The target is a DUF6968 domain-containing protein from Gammaproteobacteria, possibly just one domain of it. The site spans helices, strands and nearby loops, mixing nonpolar side chains with polar and charged ones.

Target sequence: MMPKIEEVRDIIATRELVYISSSGEREKATIEIGKPYQIENEAYVCPYRVGSLSYEHIYGSVGIDSFQALELSLKTMEAELIYWVRKKGGSFEFLGEPGTGLEKNA

The binder is a nanobody, which starts as: QVQLQESGGGSVQPGGSLTLSCAASGYTFRRYAMGWFRQAPGKENEGVAAIAPVGGFTTYADSVKGRFTISRDNAKDTVYLRMNSLKPEDTAIYYCASGYSYSLAPHYYVYWGQGTQVTVSS

Residues are numbered sequentially along each chain, not by an antibody scheme. Every structure and binding effect here is computed, not measured. Each design makes replacements in the template, the best binder so far.

True or false: with Arg31 to Glu in CDR1, Phe57 to Tyr in CDR2 and Tyr102 to Gly in CDR3, the binder no longer binds as well as the starting template.

Prediction: False; it binds better. Tyr57 keeps the nonpolar contacts with the target's Ile39, Ala43 and Val62 and adds a hydrogen bond to its Glu40 backbone. Glu31 loses the backbone hydrogen bond to target Gln68, and Gly102 gives up packing against target Met2 and Val62. No replacement can be credited alone, and all three enter the template.

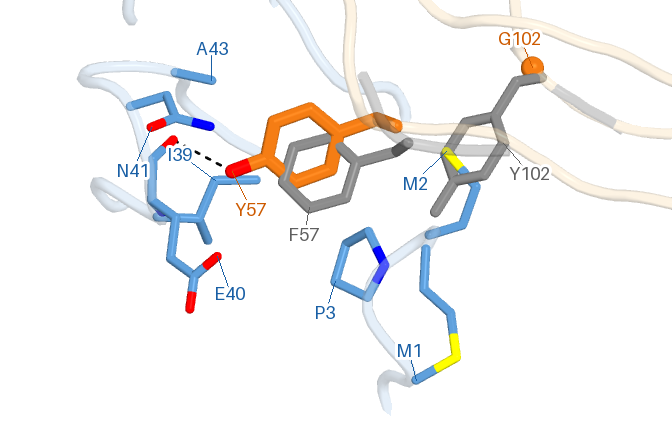
Phe57 to Tyr and Tyr102 to Gly near target Met2, Ile39 and Glu40, with old side chains gray, new ones orange and target residues blue. Only one of the repeated predictions is pictured each time, with dashes for its possible hydrogen bonds; the discussion ignores those that don't recur across predictions.

Could you say whether the binder attaches better after Thr58 to Tyr in CDR2 and Tyr108 to Leu in CDR3?

Prediction: No, it attaches less well. Tyr58 gains a backbone hydrogen bond with target Met2. Leu108 rests against target Thr76 and Glu80 but cannot reproduce tyrosine's hydrogen bonds to the target's Tyr48, His57 and Glu80. Leaving that polar cluster unpartnered may be the cost.

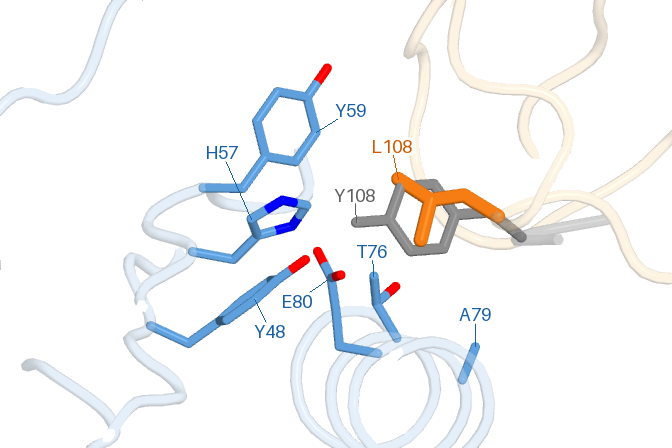
Tyr108 to Leu, with target Tyr48, His57 and Glu80.

Would Pro53 to Val, in CDR2, hurt the binder's grip?

Prediction: No, it would improve it. Proline touches target Gln68 and Leu72, whereas valine meets Gly63 and Leu72, and the neighboring binder Val54 shifts from target Gly63 to Val62. A branched nonpolar side chain on a freer backbone may fit this patch better. Val53 joins the template.

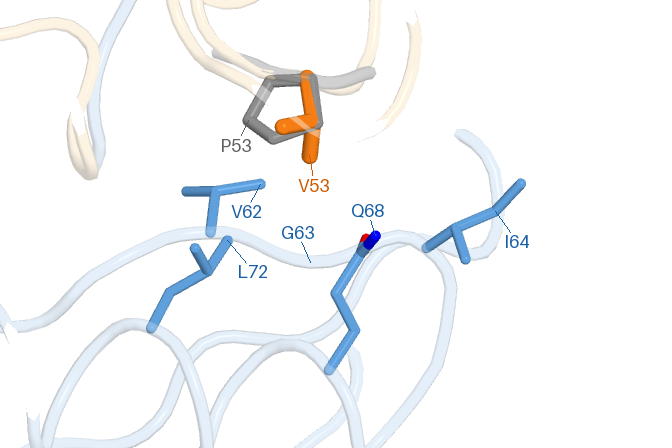
Pro53 to Val, with target Gly63, Gln68 and Leu72.

Is Gly102 to Tyr affinity-enhancing, affinity-reducing or neutral?

Prediction: Affinity-reducing. The restored ring reaches target Met2 and Val62, which glycine does not pack against. However, the binder's Tyr57 loses Met2, its Val54 loses Val62, and its Gly56 loses a backbone hydrogen bond with target Met1. The ring seems to compete with CDR2 for the same surface.

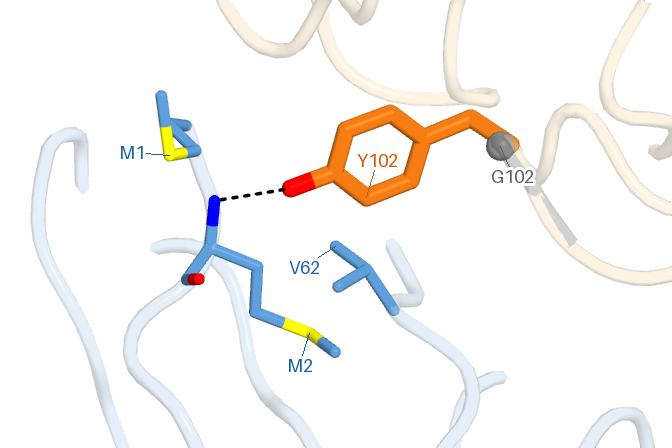
Gly102 to Tyr, with target Met1, Met2 and Val62.

Is the Gly102 to Ala design worse at binding than the template?

Prediction: No, they are comparable. The methyl group settles against target Met2, which glycine only grazes, and CDR2 keeps its contacts. There appears to be room for a small side chain but little reward. The template retains glycine.

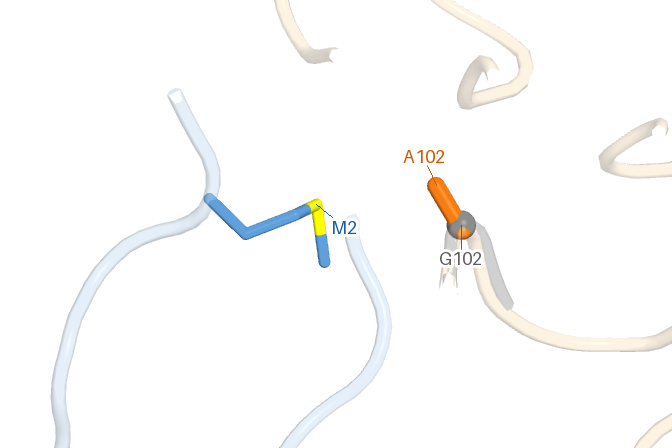
Gly102 to Ala, with target Met2.

If only improved binding is worth pursuing, does Thr59 to Pro in CDR2 qualify?

Prediction: It doesn't; binding falls sharply. Threonine only brushes target Met2, and proline makes no lasting contact. Elsewhere, the binder's Ala52, Gly56 and Tyr57 lose contacts with target Val62, Met1 and Pro3, respectively. Proline has no backbone NH and restricts the chain, so it may distort the support for CDR2.

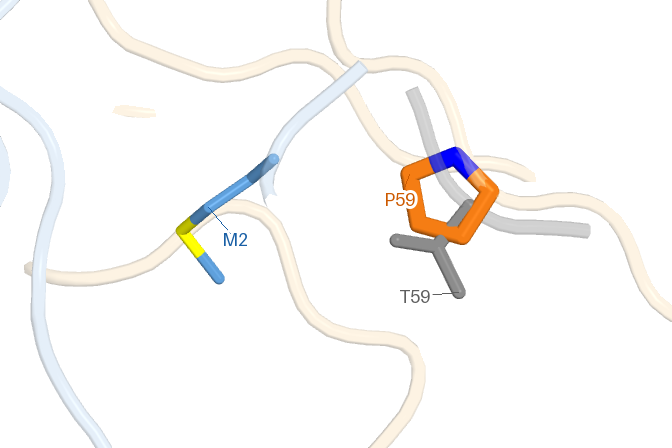
Thr59 to Pro, with target Met2.

True or false: with Gly56 to Trp, Tyr57 to Ile and Gly102 to Val, the binder falls short of the template.

Prediction: True, it binds less well. Trp56 lies against target Asn41, losing the backbone bond with Met1. Ile57 keeps target Met2 and Val62 but loses Pro3, Ile39, Ala43 and the Glu40 hydrogen bond. Val102 touches target Met2 and bonds through its backbone to Tyr59. The CDR2 losses plausibly outweigh the gains, though the replacements cannot be separated.

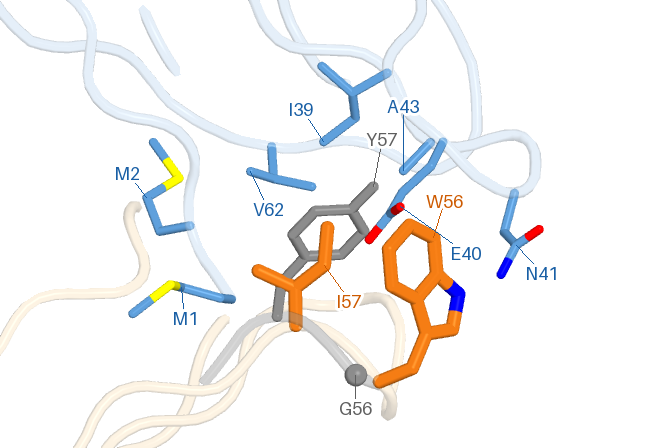
Gly56 to Trp and Tyr57 to Ile, with target Met1, Ile39, Glu40 and Asn41.

Does the binder attach better after Ser101 to Pro and Tyr108 to Lys, both in CDR3?

Prediction: Yes, it attaches better. Pro101 trades serine's hydrogen bond to target Tyr59 for broader packing against Tyr59, Ser61 and Thr76, and may stiffen the loop. Lys108 loses the bond to target Tyr48 but keeps the one to His57 and forms a salt bridge with Glu80. Unlike leucine, it can satisfy these polar partners. Either replacement could drive the gain, and both enter the template.

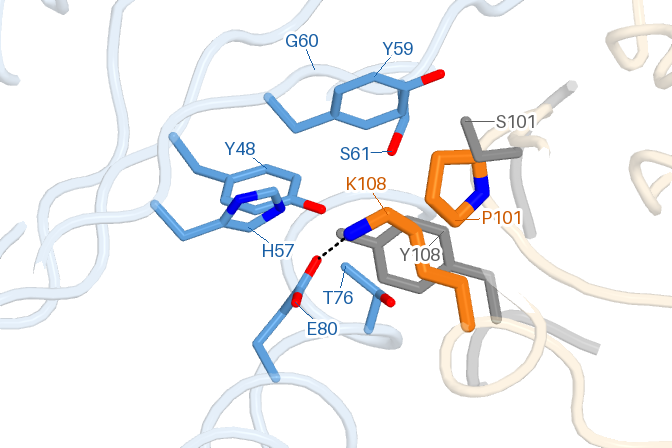
Ser101 to Pro and Tyr108 to Lys, with target His57, Tyr59, Thr76 and Glu80.

Would Tyr57 to Asp, together with Ser103 to Tyr in CDR3, weaken the grip?

Prediction: Yes, severely. No reliable bound arrangement emerges, so explanations rest on the template's contacts. Aspartate puts a negative charge where a ring covers target Ile39, Ala43 and Val62, close to acidic Glu40. Tyr103 adds bulk where serine sits against target Tyr59. Either could be harmful.

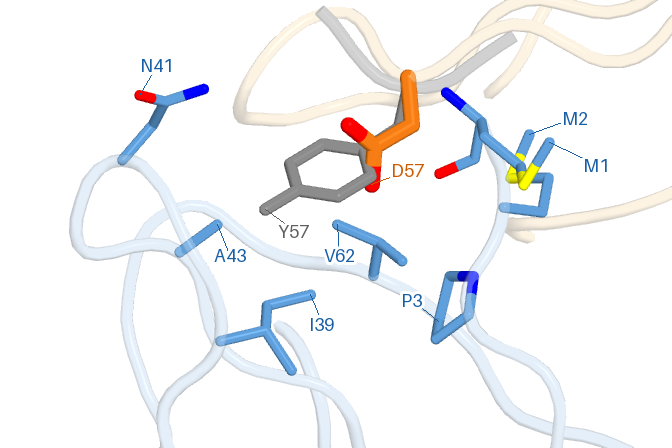
Tyr57 to Asp, laid onto the template's pose, with target Ile39, Ala43 and Val62.

How would you classify Ser103 to Asn with Lys108 to Asp: enhancing, reducing or neutral?

Prediction: Strongly affinity-reducing. The binder cannot be placed with confidence. Asp108 reverses the charge that pairs with target Glu80, inviting repulsion, while Asn103 enlarges the side chain beside target Tyr59. Their shares of the loss are unknown.

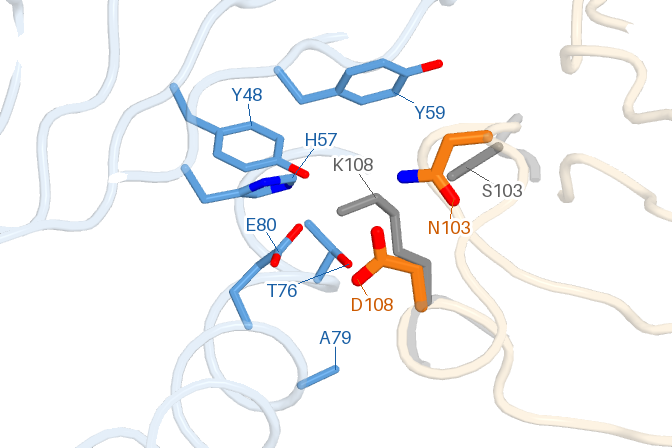
Ser103 to Asn and Lys108 to Asp, with target His57, Tyr59 and Glu80.

Is Ser103 to Tyr, on its own, worse than the template?

Prediction: Yes, far worse. Again the binding mode is uncertain. The snug position against target Tyr59 probably cannot take a large ring. This replacement is enough for a large loss, so the earlier pairing says little about Asp57.

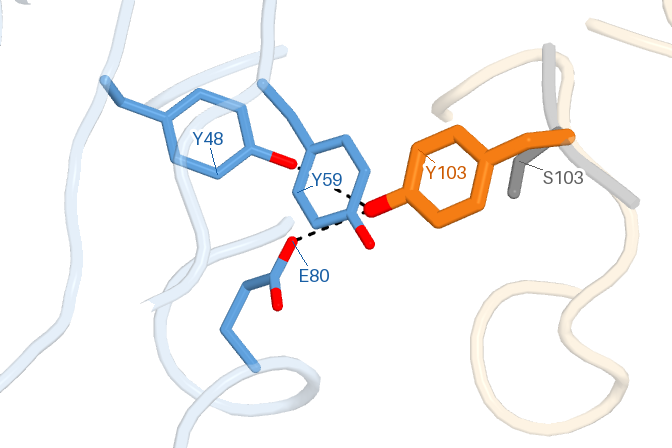
Ser103 to Tyr, with target Tyr48, Tyr59 and Glu80.

Does Tyr100 to Ile, in CDR3, earn a place among designs that improve binding?

Prediction: It doesn't; binding drops steeply. Tyrosine lies across the target's helical Leu72, Lys75 and Thr76, while isoleucine yields no dependable complex. Being nonpolar is apparently insufficient, and the ring's reach and flat shape may matter.

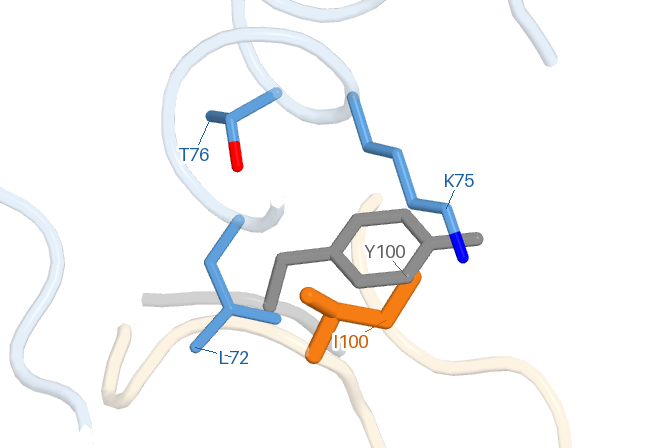
Tyr100 to Ile, with target Leu72, Lys75 and Thr76.

True or false: with Tyr100 to Asn and Ser103 to Asn, the binder no longer matches the template.

Prediction: True, it binds far less well. Its position on the target is unresolved. Short, polar Asn100 is unlikely to cover target Leu72 as the ring does, and Asn103 may crowd target Tyr59. Neither effect is isolated.

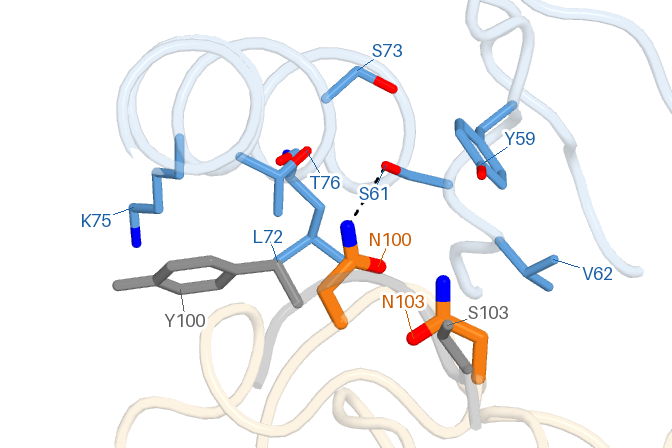
Tyr100 to Asn and Ser103 to Asn, with target Tyr59, Leu72, Lys75 and Thr76.

Can you say whether attachment improves with Tyr57 to Lys, Tyr100 to Trp and, also in CDR3, His107 to Tyr?

Prediction: No, it is much weaker. No trustworthy pose is found. Lys57 brings charge to the nonpolar patch around target Val62, Trp100 needs more room by target Leu72, and Tyr107 enlarges a residue that bonds to target Glu80. Tryptophan alone remains untested.

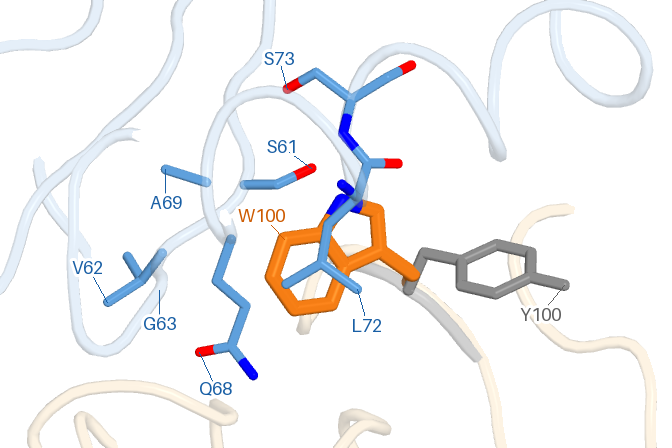
Tyr100 to Trp, laid onto the template's pose, with target Ser61, Gln68 and Leu72.

Would Tyr100 to Ile with His107 to Asn hurt the binder's hold?

Prediction: Yes, greatly. The complex is again poorly defined. Asparagine can hydrogen-bond but lacks the histidine ring that meets target Glu80 and Tyr83. Since Ile100 alone causes a large loss, Asn107 cannot be judged here.

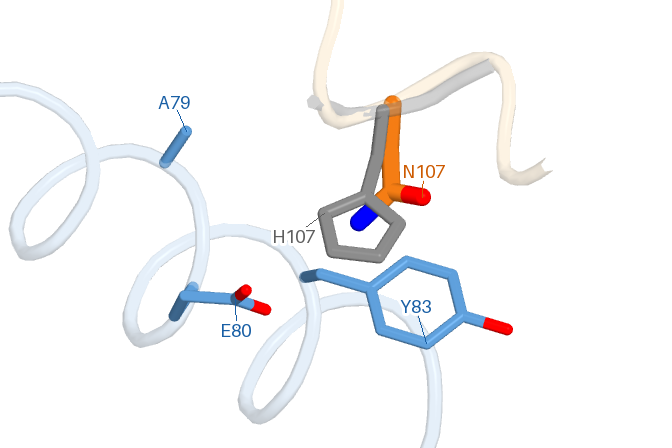
His107 to Asn, laid onto the template's pose, with target Ala79, Glu80 and Tyr83.

Is Pro101 to Tyr with His107 to Tyr enhancing, reducing or neutral for affinity?

Prediction: Strongly affinity-reducing. Tyr107 keeps histidine's contacts with target Glu80 and Tyr83 and adds Ala79. Tyr101 keeps target Tyr59 and Ser61 but exchanges Thr76 for Gly60. The binder's Gly102 and Ser103 both lose hold of target Tyr59, suggesting a displaced loop, though the contacts do not fully explain so large a drop.

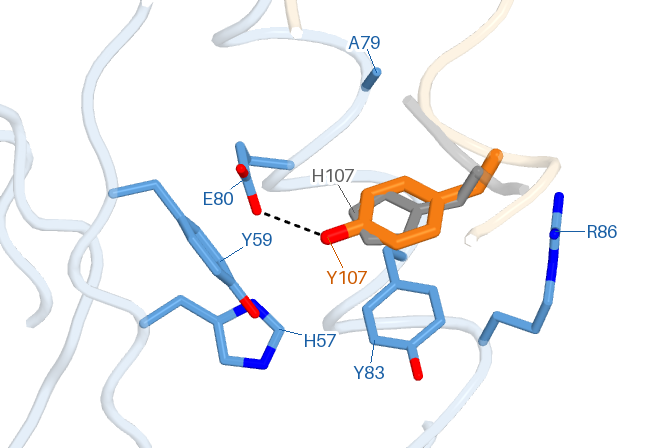
His107 to Tyr, with target Ala79, Glu80 and Tyr83.

The best design carries Arg31 to Glu, Pro53 to Val, Phe57 to Tyr, Ser101 to Pro, Tyr102 to Gly and Tyr108 to Lys. It is predicted to bind far better than the start, with a confidently modelled interface.

Final sequence: QVQLQESGGGSVQPGGSLTLSCAASGYTFREYAMGWFRQAPGKENEGVAAIAVVGGYTTYADSVKGRFTISRDNAKDTVYLRMNSLKPEDTAIYYCASGYPGSLAPHKYVYWGQGTQVTVSS

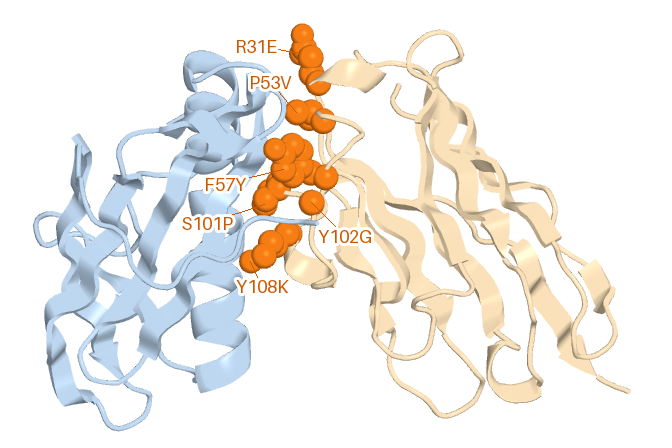
The final complex, with the target pale blue, the binder pale orange and side chains that differ from the start as orange spheres.

The predictions favor an interface carried by CDR2 and CDR3. In CDR2, that means compact nonpolar residues at 52 to 54 against the target's Val62 to Ile64 stretch and Leu72, and Tyr57 covering its nonpolar patch while bonding to its Glu40 backbone. In CDR3, they favor Tyr100 across the target helix, Pro101 and a small Ser103 against target Tyr59, glycine or alanine at 102, and His107 and positively charged Lys108 facing target Glu80.

They disfavor binder proline at 59, isoleucine at 100 and tyrosine at 102 or 103. Less certainly, since these come only in combinations, they argue against losing the ring at 57, tyrosine at 101 or 107, and a nonpolar or acidic side chain at 108.